# Shaping a nanobody against a stress-response A/B barrel protein

A site that mixes oily side chains with charged ones poses a chemical problem: a binder must cover the hydrocarbon without stripping water from charges that it cannot pair. Here the target was a stress-response A/B barrel domain-containing protein from the unclassified Parcubacteria group, whose largely helical site set leucine, isoleucine and proline among acidic and basic residues.

Target sequence, possibly one domain of the protein: MIIHVALFKWRSEAAPATIEKLINDIRGLKNKIPQIVDIYVGENFSKWAKEYTHAVVVTTRSREDLDAYRAHSDHKPIADLCDSLEADSIGFDFES

Starting nanobody (VHH): EVQLVESGGGLVQAGGSLRLSCVASGIIIGEHIMAWYRQPPGNERDWVATILDDLILYADSVKGRFTVSRDNAKNTLYLQMNSLEPEDTATYYCWDYNTFIWGQGTLVTVSS

Structure prediction before any mutation:
């Protein structure tokens, strides 16, 4: 099982409503991209996350399936919007 | 029936300027997240700029040279391109994030 983790710190100019739409769109990829086993998206409630407020966790059966997820036509515009609205992000992939 | 129609492309000398237009129908452009993308010959589409509400974001490669604007009364998105370089040669696409609809594209060729 491949575990893909992304943590986000958003630009101050990004409105909360825009972030909520983005988060819902990411959550909806589960229904569009068959290579996703599970997807979890949420707002941080821990005090140890520094300034990162949101996390995305995607699970796939293989690295090939993770690559297919990243290359998917429904994923790219969402990823581009994340990249444009983030102040910083951390990506962390591992096998479990 | 959402449609996005780009225009304003053409041949321009390096250092020159062009203004692209994207006329929308079937949506209210000011209520959507709109973007410009470009596809250089033989390459994938690259993000250029996004406009949502009062926030406008640019790719590093175009920042300071390109300006996005919109005219809500005409339901039109604009891309003003200044100080054009040969590397800006591409087909430029208007994109509506909310409907996942692309325009047909308009070709920009920048000659040295």
């Amino acid at each position: 099982m491949i575990i893909h983790v992304a943590l986000f710190k958003w630009r101050s100019e990004a409105a909360p409503a825009t972030i909520e739409k983005l988060i819902n769109d990411i959550r909806g990829l589960k229904n569009k991209i068959p290579q996703i086993v599970d997807i979890y998206v949420g707002e941080n409630f821990s005090k140890w996350a520094k300034e990162y407020t949101h996390a995305v966790v995607v699970t796939t059966r293989s690295r090939e399936d993770l690559d297919a997820y990243r290359a998917h036509s429904d994923h790219k515009p969402i990823a581009d919007l994340c990249d444009s609205l983030e102040a910083d992000s951390i990506g962390f992939d591992f096998e479990s | 029936e959402v449609q996005l129609v780009e225009s304003g492309g053409g041949l321009v000398q390096a250092g020159g300027s062009l203004r692209l237009s994207c006329v929308a129908s079937g949506i209210i452009i000011g209520e959507h997240i709109m973007a410009w993308y470009r596809q250089p010959p033989g390459n994938e589409r690259d993000w250029v700029a996004t406009i949502l509400d009062d926030l406008i974001l640019y790719a590093d490669s175009v920042k300071g040279r390109f300006t996005v604007s919109r005219d809500n009364a005409k339901n039109t998105l604009y891309l003003q391109m200044n100080s054009l370089e040969p590397e800006d040669t591409a087909t430029y696409y208007c994109w509506d994030y909310n409907t996942f609809i692309w325009g047909q594209g308009t070709l920009v060729t920048v000659s040295s």

All structures and binding outcomes here were computed, not measured. Residues are numbered sequentially along each chain, without an antibody numbering scheme. Each round changed the parent sequence, the best design so far, in its binding loops, CDR1 to CDR3.

## The three loops and their partners

Round 1 combined T50A and L55R in CDR2, where Thr50 had grazed target Leu81 and Leu55 had rested against target Glu13. Once both were in the sequence, predicted affinity was much lower. No reliable bound structure emerged to explain why, so the possible charge pair with Glu13 remained unsupported.

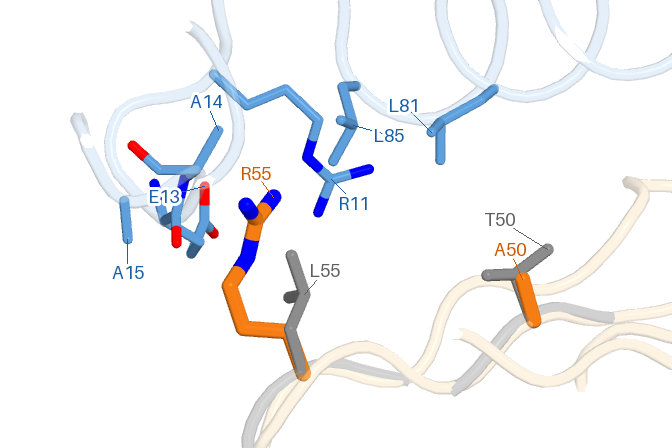
L55R and T50A are overlaid on the parent pose near target Glu13 and Leu81, with old side chains gray, new ones orange and target residues blue. These views use one predicted model apiece and draw its polar contacts as dashes; the text follows the consensus of the predictions, so the two can differ.

Round 2 paired I33Y with F100K. Ile33 had touched target Leu81, and Phe100 target Asp74. For this binder, the pair was predicted to hinder binding severely. The binder's placement was uncertain; crowding at position 33 or losing the ring at 100 could have contributed.

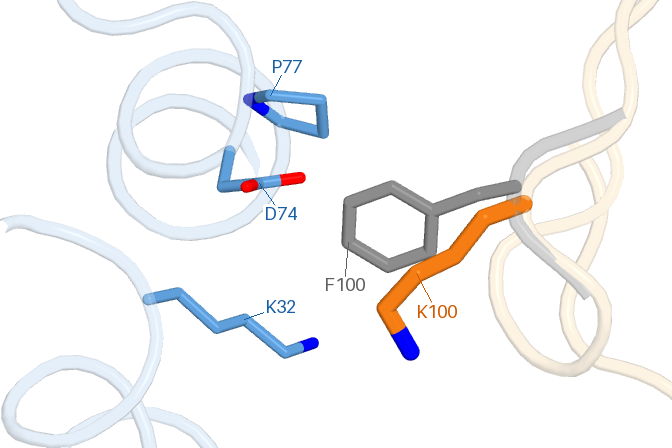
F100K is overlaid on the parent pose near target Asp74 and Pro77.

Round 3 introduced L57H, W95V and Y97R. Leu57 had contacted target Arg11, Ser84 and Leu85, and Trp95 target Pro77. Tyr97 had lain against target Lys21, Asp25, Ile78 and Leu81, hydrogen-bonding to Asp25. The changes greatly weakened modelled binding and left no dependable complex, perhaps because so much nonpolar surface disappeared.

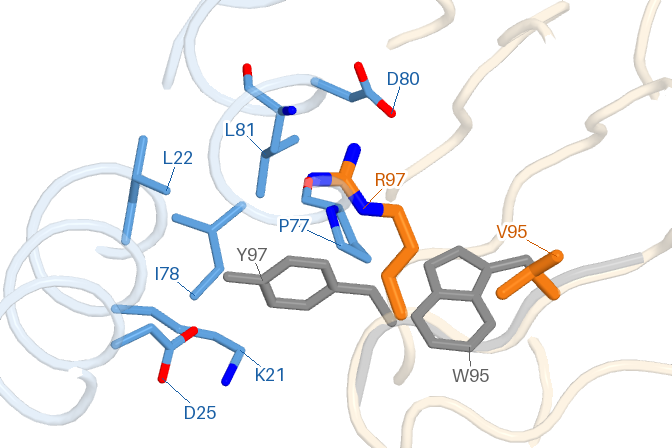
Y97R and W95V are overlaid on the parent pose near target Asp25, Pro77 and Ile78.

Round 4 tried L57I and F100L, at the contacts with target Leu85 and Asp74 respectively. Predicted affinity for the variant went down sharply, and its docking was unresolved. Both changes preserved hydrophobicity, suggesting that shape or size mattered too.

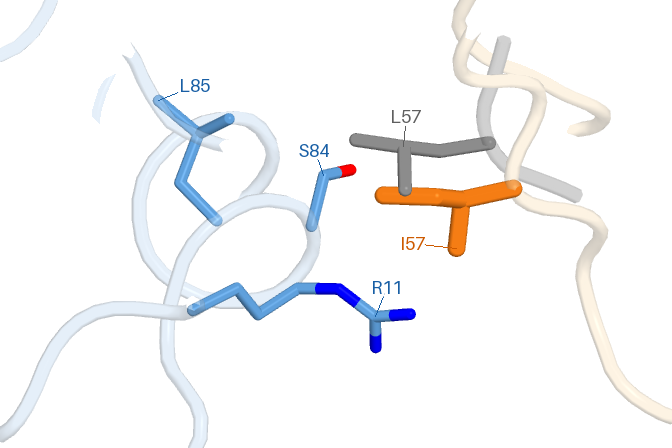
L57I is shown beside target Arg11, Ser84 and Leu85.

Round 5 made I33L, L55G and L57Q, whose original residues had touched target Leu81, Glu13 and the Leu85 patch respectively. With these in place, expected affinity was far lower. No trustworthy structure resulted, though thinning CDR2's nonpolar surface was a plausible cause.

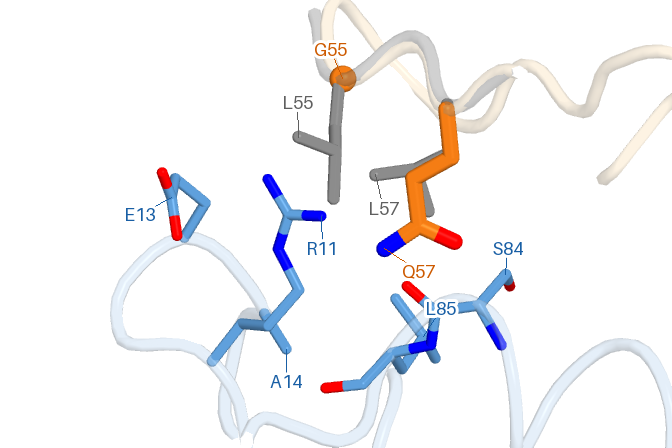
L57Q and L55G are overlaid on the parent pose near target Glu13 and Leu85.

Round 6 combined L57M and Y97L, replacing the leucine beside target Leu85 and the tyrosine bonded to target Asp25. For this binder, they strongly hindered computed binding. Contacts could not be assigned, but methionine's flexibility or leucine's shorter reach might have loosened the fit.

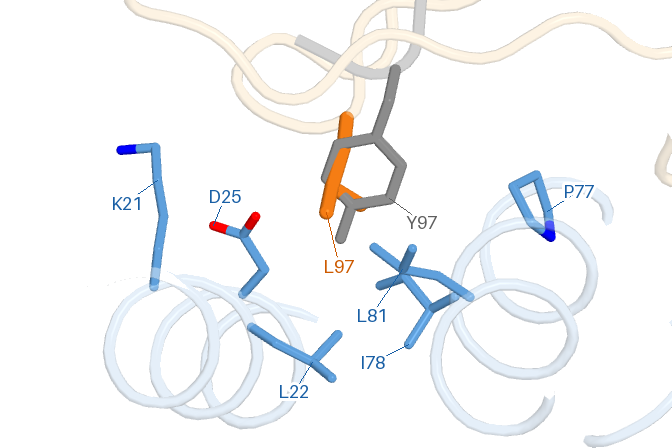
Y97L is shown among target Lys21, Asp25, Ile78 and Leu81.

## CDR3 and the neighboring CDR2 patch

Round 7 made F100W alone, where Phe100 had leaned on target Asp74. The change improved predicted binding and joined the parent sequence. Trp100 kept that contact and also reached target Pro77 and Ile78, so its larger ring probably buried more nonpolar surface.

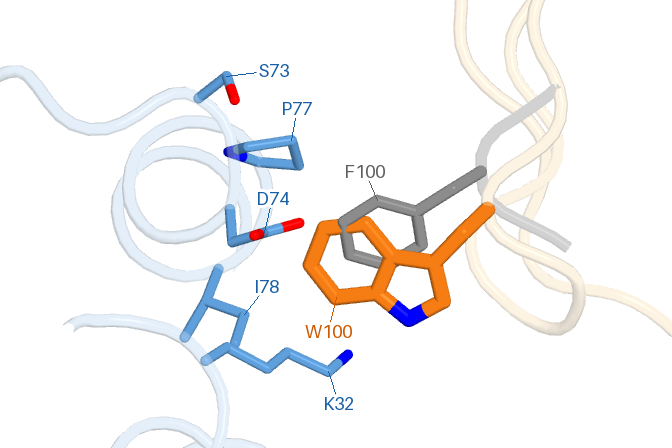
F100W is shown beside target Asp74, Pro77 and Ile78.

Round 8 paired Y97R with N98Y. Tyr97 had spanned target Asp25 and Leu81, while Asn98 had only brushed target Lys21. Predicted affinity for this variant fell steeply, with no credible bound arrangement. Arginine can pair with aspartate, but may have been a poor substitute for the ring.

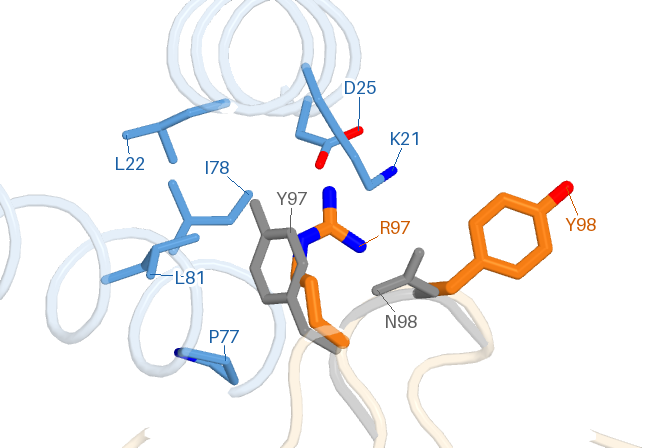
Y97R and N98Y are overlaid on the parent pose near target Lys21, Asp25 and Leu81.

Round 9 tested L57N, at the contact with target Arg11, Ser84 and Leu85. Once it was in the sequence, modelled affinity was much lower. The complex was unresolved, but this isolated change suggested that a small polar amide could not replace leucine's hydrophobic packing.

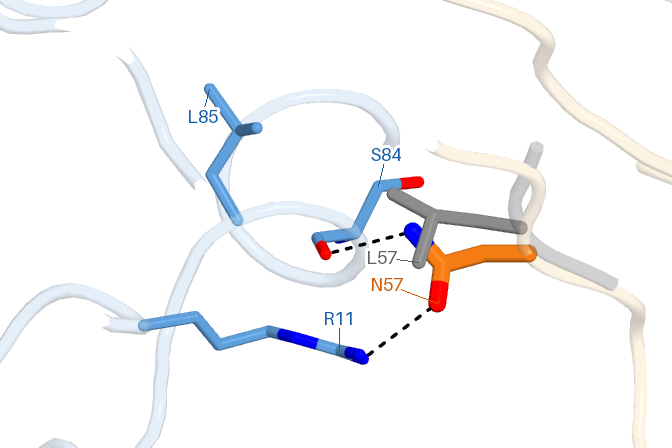
L57N is shown beside target Arg11, Ser84 and Leu85.

Round 10 tested N98K, where Asn98 had skimmed target Lys21. For this binder, the change was predicted to hinder binding greatly. Repulsion between the lysines was one possibility, though no reliable structure was available to check it.

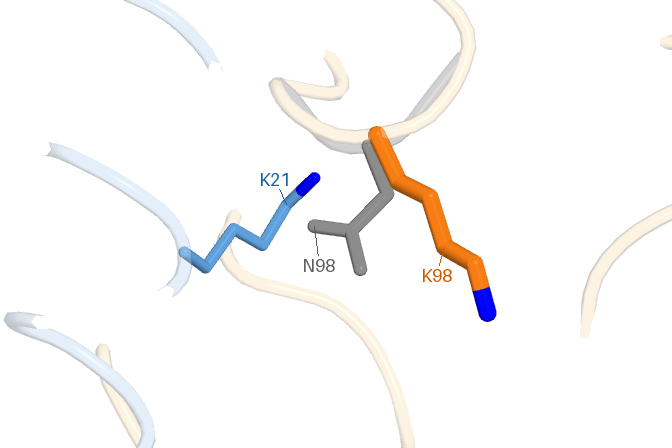
N98K is overlaid on the parent pose near target Lys21.

## In and around CDR2

Round 11 brought L52V, L57F and T99N. Leu52 had touched target Thr18, Leu57 had covered target Arg11, Ser84 and Leu85, and Thr99 had lacked a steady partner. Together they improved computed binding and were carried forward.

Phe57 retained leucine's partners, Val52 lightly touched target Thr18 and Leu85, and Asn99 remained unengaged. Elsewhere, binder Trp100 gained a hydrogen bond to target Asp74, while binder Trp47 lost contact with target Ser84. The phenyl ring may have covered its patch better, but no change could be credited individually.

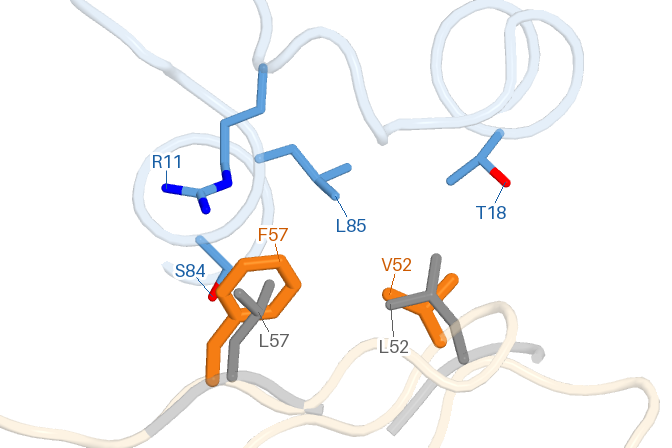
L57F and L52V are shown with target Arg11, Thr18, Ser84 and Leu85.

Round 12 made M34L and D54G, at positions without lasting target contact. Predicted affinity for the variant went up, and it became the parent sequence. Neither new residue engaged the target, but binder Asp53 gained a hydrogen bond to the backbone of target Ala15. Glycine's flexibility or repacking around Leu34 may have let the loop settle differently.

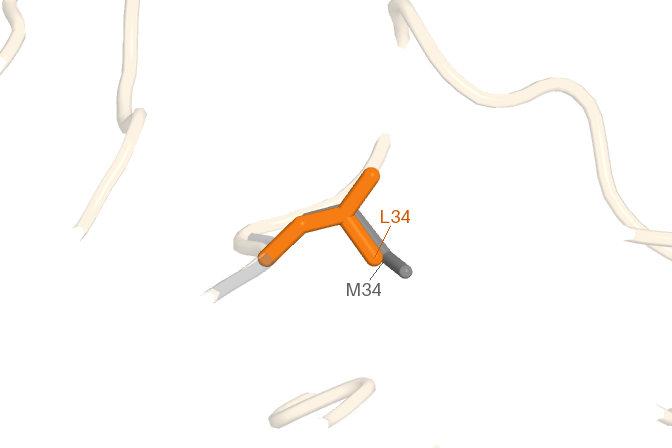
M34L is shown with no target residue close enough to draw.

Round 13 combined D53N, L55Y and Y97N. Asp53 had hydrogen-bonded to target Ala15 and Thr18, Leu55 had touched target Glu13, and Tyr97 had bridged target Asp25 and Leu81. With these changes present, predicted affinity was far lower.

Asn53 merely grazed Ala15, Tyr55 still met Glu13, and Asn97 traded tyrosine's contacts for a backbone hydrogen bond to target Lys21. Binder Trp100 also lost its bond to target Asp74 and its packing against target Pro77. Losses in both loops probably contributed.

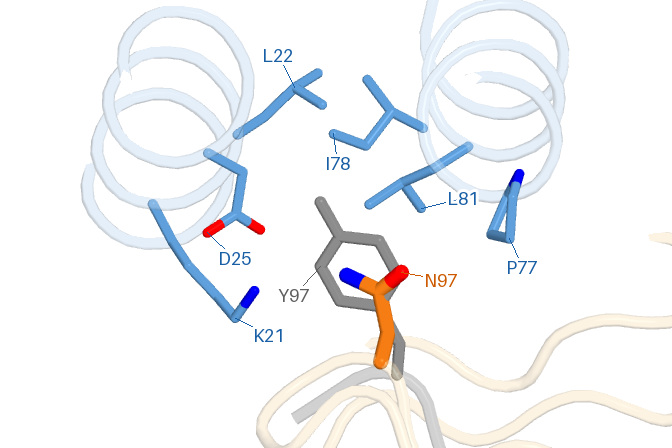
Y97N is shown among target Lys21, Asp25, Ile78 and Leu81.

## Around target Pro77 and Leu81

Round 14 tried I33L, F57H and Y97R. Ile33 and Tyr97 had shared target Leu81, while Phe57 had rested on target Arg11 and Ser84. For this binder, the combination severely hindered modelled binding. Docking was uncertain; greater polarity at positions 57 and 97 may have undermined packing.

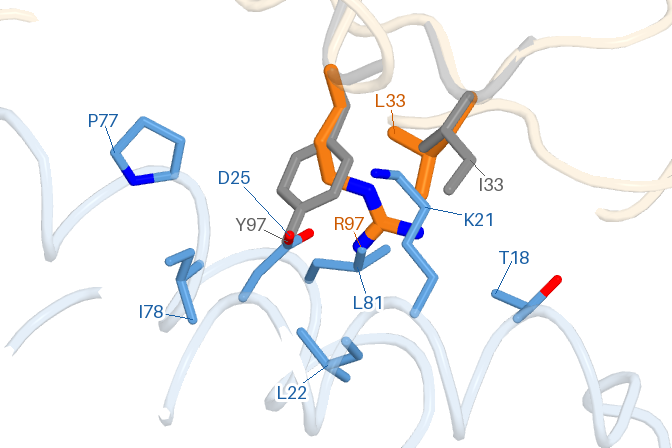
Y97R and I33L are overlaid on the parent pose near target Asp25, Ile78 and Leu81.

Round 15 introduced T50Y, W95G and W100H. Thr50 had brushed target Leu81 and Ser84, both tryptophans had met target Pro77, and Trp100 had also engaged target Asp74 and Ile78. The changes greatly weakened predicted binding.

Tyr50 hydrogen-bonded to Pro77's backbone and lay against target Asp80, Leu81 and Ser84, and binder framework residues Arg45 and Trp47 gained contacts. However, Gly95 had no steady partner, His100 scarcely reached Pro77, and binder Asp53 lost its bond to target Ala15. The gains apparently could not repay the loss of the large rings.

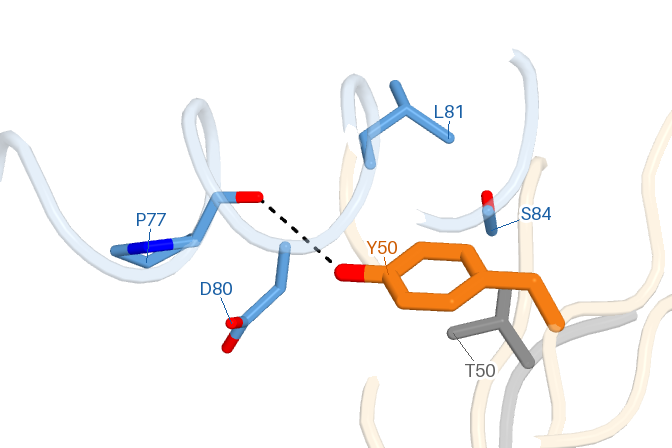
T50Y is shown beside target Pro77, Asp80, Leu81 and Ser84.

Round 16 paired I33T with N98L, where Ile33 had contacted target Leu81 and Asn98 had grazed target Lys21. Predicted affinity stayed about the same, and the parent sequence was kept. Both replacements preserved those contacts. Binder Tyr97 lost target Lys21 and Asp25, hydrogen bond included, but binder Val52 gained packing against target Leu81, and binder Asp53 against target Ala15 and Thr18. These shifts may have cancelled out.

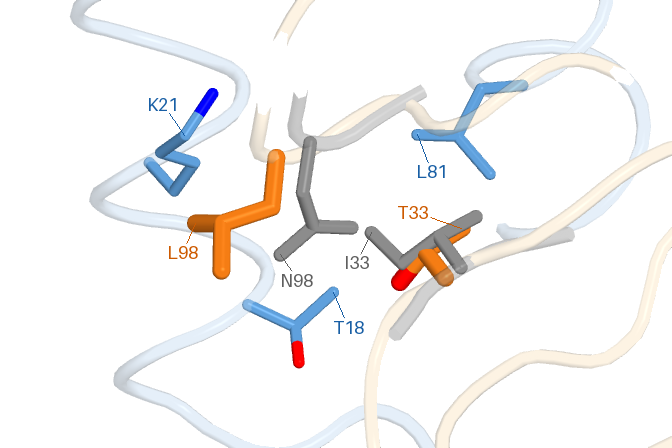
I33T and N98L are shown with target Thr18, Lys21 and Leu81.

Round 17 made V52F and Y97D. Val52 had rested on target Leu85, and Tyr97 had bonded to target Asp25. Once both were in the sequence, expected affinity was much lower. No dependable complex emerged; crowding at position 52, losing tyrosine's ring or repulsion from Asp25 could each have contributed.

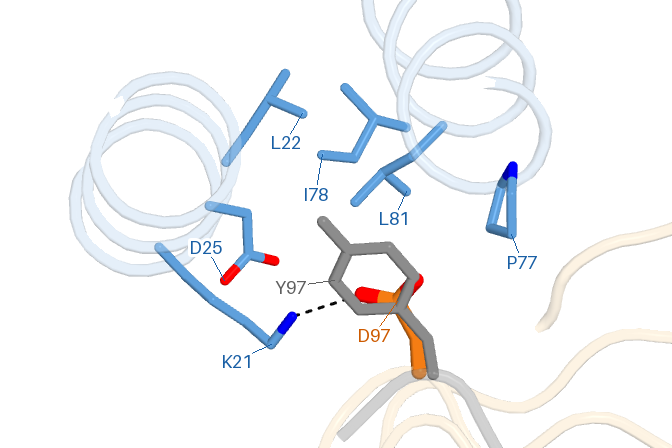
Y97D is shown among target Lys21, Asp25, Ile78 and Leu81.

## The whole interface

The best design came from round 12. It carried M34L, L52V, D54G, L57F, T99N and F100W, had a confidently modelled interface, and was predicted to bind far better than the starting nanobody.

Final sequence: EVQLVESGGGLVQAGGSLRLSCVASGIIIGEHILAWYRQPPGNERDWVATIVDGLIFYADSVKGRFTVSRDNAKNTLYLQMNSLEPEDTATYYCWDYNNWIWGQGTLVTVSS

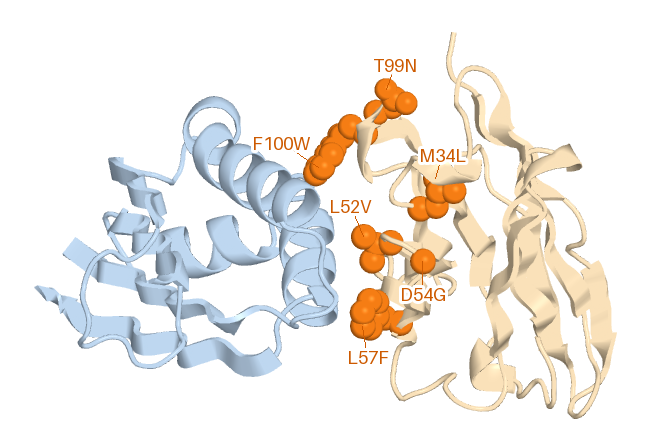
The final complex is shown with the target pale blue, the binder pale orange and side chains differing from the start as orange spheres.

The predictions favored an aromatic CDR3: Trp95 on target Pro77, Tyr97 across target Lys21, Asp25, Ile78 and Leu81, and Trp100 over target Asp74, Pro77 and Ile78. Only F100W had its benefit isolated. In CDR2, they favored leucine or phenylalanine at 57, a modest aliphatic residue at 52, and hydrogen bonding from Asp53, accompanied by Gly54 and CDR1's Leu34. Binder Ile33 on target Leu81, Leu55 on target Glu13, and framework Tyr37 and Trp47 on target Asp80 completed the interface.

The clearest things to avoid in the binder were asparagine at 57 and lysine at 98, each tested alone. The predictions also disfavored every variant that replaced Tyr97 or shrank position 95 or 100, although those changes always came with others.